Side-chain choices for a nanobody against a bacterial aldolase

The target is a bacterial aldolase, or possibly one domain of it. Its binding site is mostly helical, with neighboring loops, and mixes charged and hydrophobic side chains. All structures and binding effects described here are computed, not measured.

Target sequence: MTGFKGSYSGKTLANRGKGEERRFEMEQEIRFKAESRRSRMLGRWLAGKFKMSADEAEAYEMQVLHADLHRPGAEDVIDKVMHDIKARHAKITEKEVRKELEHLYAVAYEQITNENKKKKA

Starting nanobody (VHH) sequence: QVQLQESGGGLVQAGDSLRLSCTTSGSSIIVLANGWFRQAPGEEREFGASIRARRNTRYADSVKGRFTISRDNAKNTVYLQMNSLKAEDTAVYYCAAKVASPRSLGEDDYYWGQGTQVTVSS

The two are predicted to dock like this:
Amino acid sequence: MTGFKGSYSGKTLANRGKGEERRFEMEQEIRFKAESRRSRMLGRWLAGKFKMSADEAEAYEMQVLHADLHRPGAEDVIDKVMHDIKARHAKITEKEVRKELEHLYAVAYEQITNENKKKKA
Amino acid sequence: QVQLQESGGGLVQAGDSLRLSCTTSGSSIIVLANGWFRQAPGEEREFGASIRARRNTRYADSVKGRFTISRDNAKNTVYLQMNSLKAEDTAVYYCAAKVASPRSLGEDDYYWGQGTQVTVSS
């Protein structure tokens, strides 16, 4: 009953299954983070276009993120922002939004990758 | 302020089932991911299960097939259904949440609950 718990010690670190699980988790985490950050960055880009105050921009960013988190893909985000663009009579097309999303994903992915390297340093 | 509250722990017999709940409270919060971790007496806290938004789940090998993590986004609640409980499942169970920070794109905030005791007797 009073057995020592070296379960996270070097013995379990030799377990190949745990090492691969941890590596797999980090790869999936990067993609998830990039998708989420991309949606937040889109919200910030649009908040600037809409000339929102800092507080309004923060709230809008979170609304855009919220729309992204219910199912896979970017279609819910695009639907939300296109609705908002039309409601504000902004001259921003769906094609422009899709291009910006693609660009922002690449930026977000690079940022997160760089952040992970600093954590390991 | 973001707070996590676990519930559902208790004393059960080996082979029983138990369902843990963890509710994340706070104004205008976006929970990106939830996890359940556990810590047996004198041991380090270990991963049990996690679920991200869009419903991707992961499990530690020791609980795979017996435990199921799920979440109700409308209630900001994550659940851990624990079936076929064993004495070695005895631990304090902690829920965790990764919450989007409204002030910074690059920083997500992590919160832990206070823990709920699960005791499985033979």

Numbering is sequential along each chain and follows no antibody scheme. Substitutions are always in the binder, whose binding loops are CDR1, CDR2 and CDR3. Each step is made on and compared with the reference, the best design so far.

Problem 1. In CDR3, P102 rests on target M62, L105 lies against target R40 and R44, and G106 grazes target R37 and E115. What does P102V+L105E+G106E do?

Solution. It is expected to hurt, so the starting design remains the reference. No reliable binding arrangement emerges. Losing the leucine's packing or the proline's rigidity could be responsible.

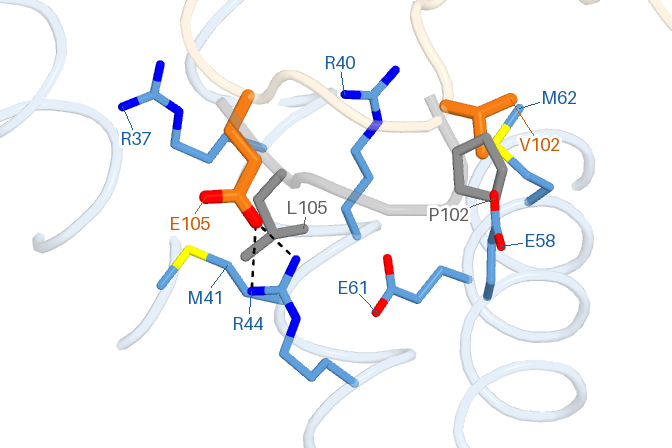
L105E and P102V near target R40, R44 and M62, with old side chains gray, new ones orange and target residues blue. In every panel, a dashed line is a polar contact in that particular model; a bond that most other predictions lack is treated as absent in the text.

Problem 2. Y110 in CDR3 has no lasting contact with the target. How does Y110E fare?

Solution. It comes out ahead in the prediction and becomes the reference. The binder shifts, and E110 lies against target F4 and K5, hydrogen bonding to the latter's backbone. Engaging this loop with a previously idle position probably contributes.

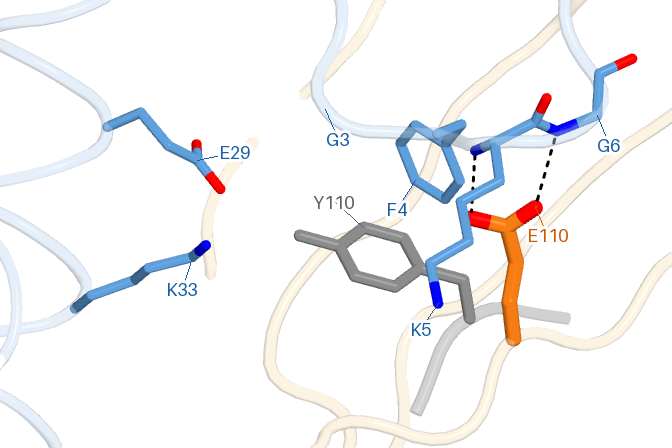
Y110E beside target F4 and K5.

Problem 3. R58 in CDR2 forms a salt bridge with target E25 and a hydrogen bond to the backbone of target M1, while E110 holds target F4 and K5. What follows from R58T+E110V?

Solution. The prediction is about level, and the reference stays. T58 hydrogen bonds to target E25, V110 still meets target F4, and binder K98 gains a salt bridge with target E29. These contacts may offset those lost.

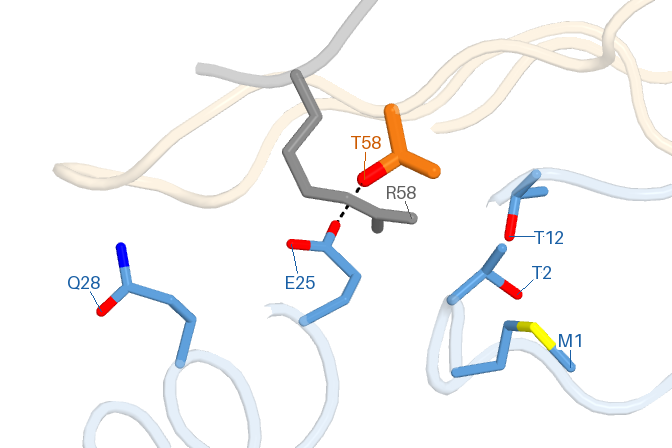
R58T with target M1, E25 and Q28.

Problem 4. G106 in CDR3 only brushes target R37. What is the effect of G106F?

Solution. It is expected to hurt greatly and is dropped. The binder cannot be placed with confidence. With its L105 already occupying the adjacent target surface, there may be no room for a ring.

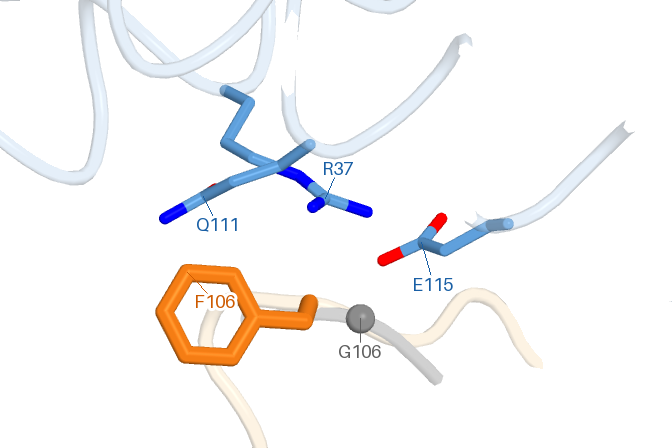
G106F near target R37, Q111 and E115.

Problem 5. L32 in CDR1 touches target F32, L65 and L69. R52 in CDR2 also touches target F32 and forms a salt bridge with target E29. How does L32T+R52F compare?

Solution. Little change is predicted, and neither substitution is kept. T32 retains only target F32, while F52 lies against target E29 and F32. Binder R58 takes up a salt bridge with target E29, perhaps compensating for the lost arginine.

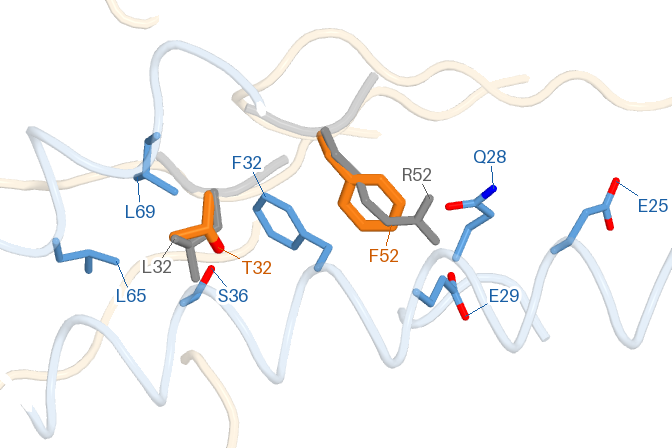
R52F and L32T among target E29, F32, L65 and L69.

Problem 6. A100 in CDR3 lightly touches target R40, M62 and L65. What happens with A100Y?

Solution. The variant comes out far behind in the prediction and is discarded. It has no dependable pose, possibly because the space beside the alanine's methyl group cannot hold a tyrosine.

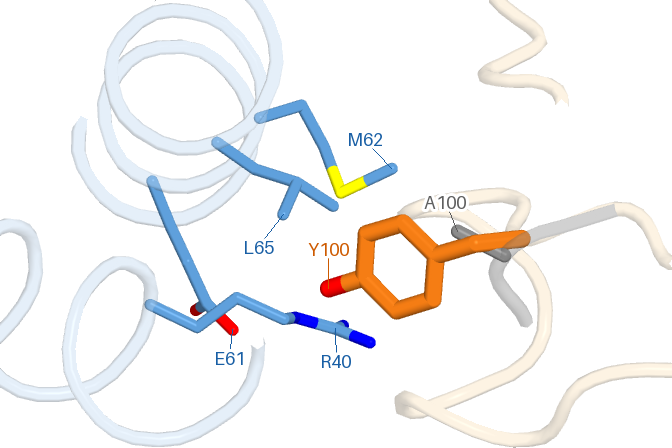
A100Y overlaid on the reference pose, with target R40, M62 and L65.

Problem 7. K98 in CDR3 hydrogen bonds to the target backbone at G3, E110 does so at K5, and both touch target F4. What does K98D+E110D do?

Solution. The pair is expected to hurt, and the reference stands. In a shifted pose, D98 only skims target K33, and D110 target G6 and Y8, although binder P102 gains contact with target M62. The aspartates may be too short to maintain the hold around target F4.

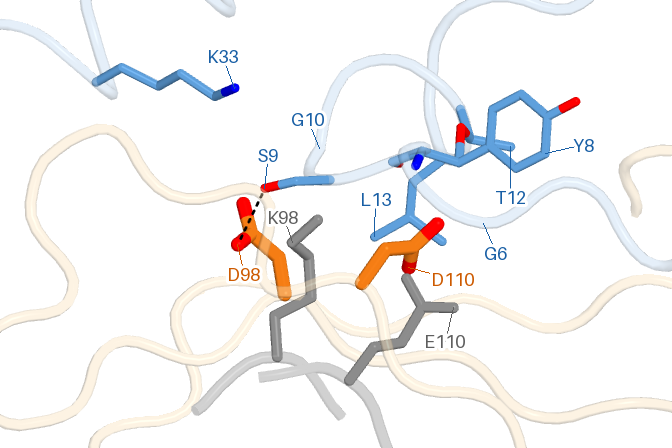
E110D and K98D with target G6, Y8 and K33.

Problem 8. I30 in CDR1 nestles against target M62, L65 and H66. How does I30F fare?

Solution. It falls far behind in the prediction, so I30 stays. No convincing complex is found. This patch may accommodate a branched aliphatic group better than a broad, rigid ring.

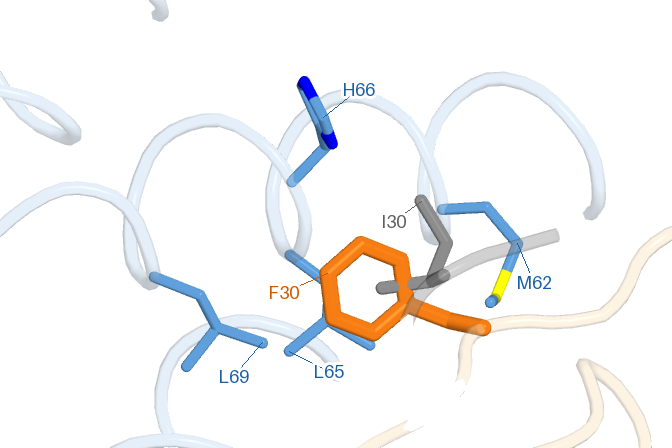
I30F beside target M62, L65 and H66.

Problem 9. R52 contacts target E29 and F32, K98 contacts target G3 and F4, and P102 now just grazes target R40 and E58. What comes of R52H+K98N+P102Y?

Solution. The combination is expected to hurt and is set aside. The binder shifts, with H52 keeping only target F32, N98 lacking a steady partner and Y102 leaning on target E58. The lost polar contacts may outweigh the new packing, but no single substitution can be blamed.

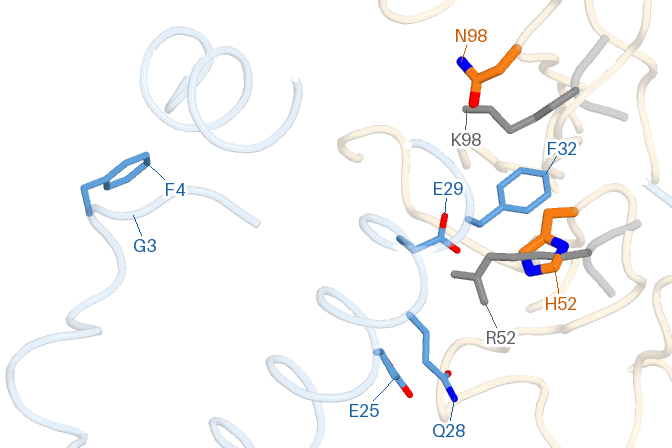
R52H and K98N near target G3, F4, E29 and F32.

Problem 10. I30, L32 and the CDR2 residue A53 together cover target F32, M62, L65, H66 and L69. What is the effect of I30L+L32M+A53Y?

Solution. This design comes out behind in the prediction and is not kept. It adopts a different pose, with L30 on target F32 and L65, M32 on target F32 and K33, and Y53 on target F32 with a hydrogen bond to target E35. Their departure from target M62, H66 and L69 suggests a poorer match in shape.

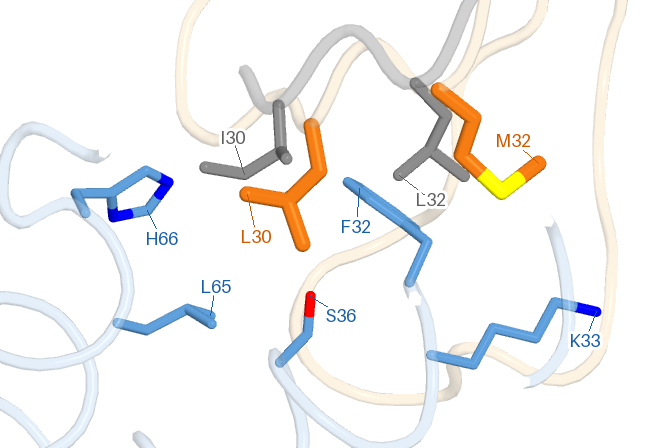
I30L and L32M near target F32, K33 and L65, with the old binder overlaid on the new pose.

Problem 11. A53 rests on target L69, and A97 in CDR3 scarcely reaches target F4. How does A53T+A97I compare?

Solution. It is expected to hurt, so both alanines remain. The new side chains keep the same partners, while binder R54 loses its packing against target L69 and gains a hydrogen bond to the backbone of target R71. These small changes do not clearly explain the result.

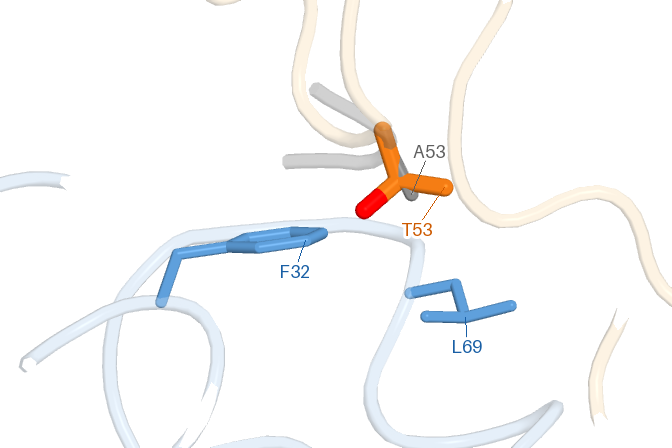
A53T with target F32 and L69.

Problem 12. P102 makes only glancing contact with target R40 and E58. What does P102N do alone?

Solution. The prediction puts it far behind, and proline is retained. No trustworthy pose results. Since proline restricts the backbone, its value may lie in shaping CDR3 more than in direct contact.

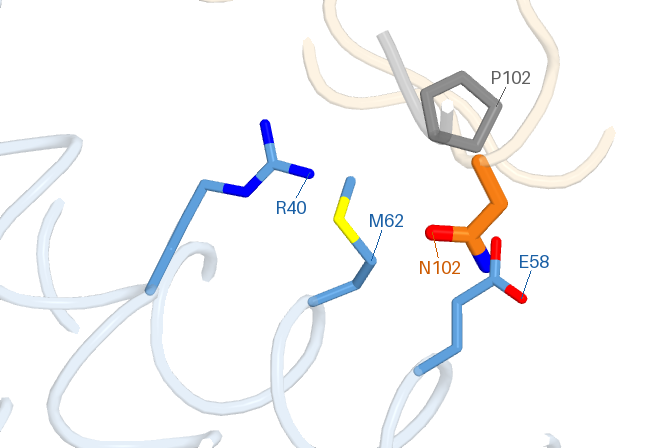
P102N overlaid on the reference pose, near target R40, E58 and M62.

Problem 13. In CDR1, L32 meets target F32, L65 and L69, and A33 brushes target F4. In CDR3, S104 makes a backbone hydrogen bond with target R40. What follows from L32V+A33I+S104W?

Solution. Together they are expected to hurt badly, and none is carried forward. The binder has no reliable placement. Added bulk at 33 or 104, or shorter reach at 32, could be the cause.

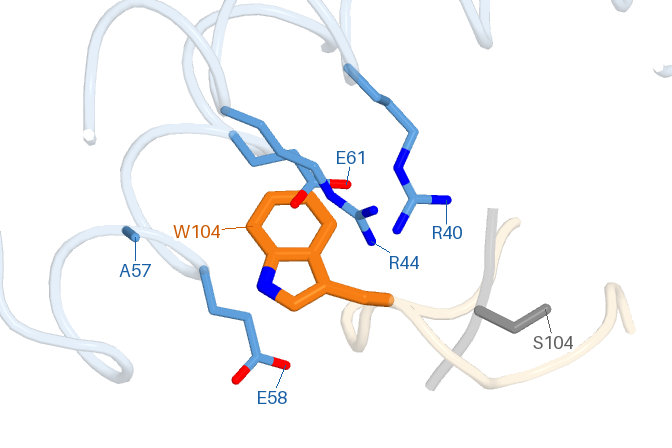
S104W overlaid on the reference pose, with target R40, R44 and E61.

Problem 14. E110 lies along target F4 and K5 and hydrogen bonds to the backbone there. How does E110M fare?

Solution. It comes out far behind in the prediction, so E110 stays. No pose is well supported. Methionine is a poor hydrogen bond acceptor, but valine cannot make that bond either and is tolerated alongside R58T, so side-chain shape or context probably matters too.

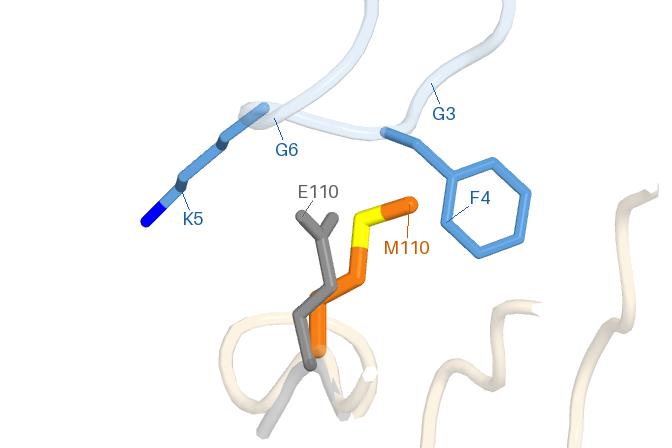
E110M overlaid on the reference pose, beside target F4 and K5.

Problem 15. R52 pairs with target E29 and touches target F32, K98 meets target G3 and F4, and D108 in CDR3 has no steady target partner. What does R52Y+K98E+D108P do?

Solution. It is expected to help, and all three substitutions enter the reference. The pose shifts, and Y52 lies against target E29 and F32 while hydrogen bonding to the backbone of target G3. E98 keeps contact with target F4, and P108 remains unengaged. Tyrosine may usefully combine a ring with a hydroxyl, and proline may stiffen the loop, but their contributions cannot be separated from that of E98.

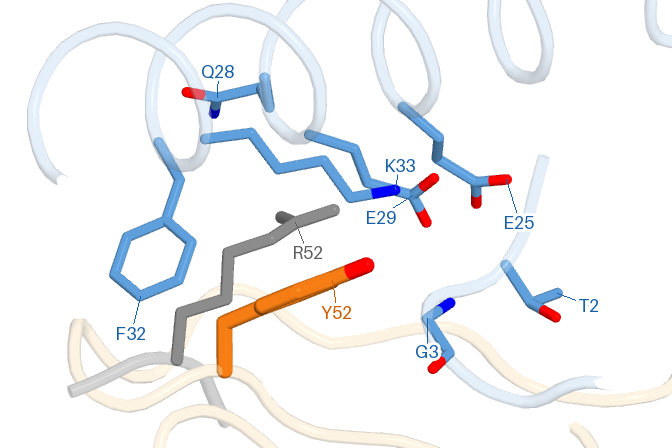
R52Y among target G3, E29 and F32.

Problem 16. L105 lies across target R37, R40, M41 and R44, while G106 only grazes target R37. What happens with L105G+G106F?

Solution. The pair comes out ahead in the prediction and becomes the reference. F106 takes over the leucine's patch, and both S104 and the backbone of G105 hydrogen bond to target R40. Binder P102 trades target E58 for M62. G106F alone falls far behind in step 4, so removing the leucine plausibly makes room for the ring, although the step 15 substitutions also distinguish the two cases.

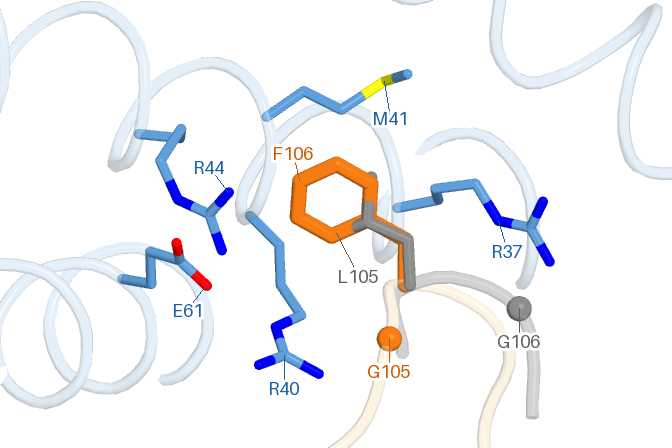
L105G and G106F against target R37, R40, M41 and R44.

The best design carries R52Y+K98E+L105G+G106F+D108P+Y110E. It comes out far ahead of the start in the prediction, and its interface is modelled with confidence.

Final sequence: QVQLQESGGGLVQAGDSLRLSCTTSGSSIIVLANGWFRQAPGEEREFGASIYARRNTRYADSVKGRFTISRDNAKNTVYLQMNSLKAEDTAVYYCAAEVASPRSGFEPDEYWGQGTQVTVSS

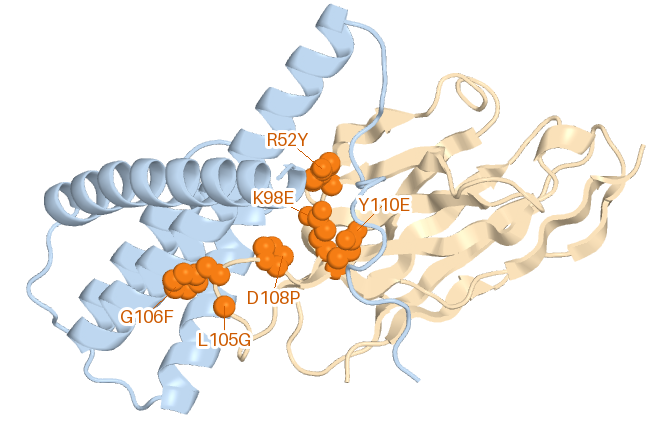
The whole final complex, with the target pale blue, the binder pale orange and side chains that differ from the start as orange spheres.

Against this target, the predictions favor aliphatic I30 and L32 and a small A53 on the patch formed by target F32, M62, L65 and H66. Beside them, aromatic Y52 covers target F32 and, in the final complex, hydrogen bonds to target E29. Basic residues meet the surrounding acids: R54 pairs with target E35 and D68, R58 with target E25 and E29, and framework K64 with target E21.

In CDR3, the predictions favor a small residue at 100, proline at 102, hydrogen bonds from 101, 104 and 105 to target R40, and one large hydrophobic side chain against target R37, R40, M41 and R44, best supplied by F106 next to G105. Glutamate is favored at 110, though it is not among the final contacts. The changes they disfavor are rings at 30 or 100, asparagine at 102, methionine at 110, aspartates at both 98 and 110, and bulky side chains at 105 and 106 together.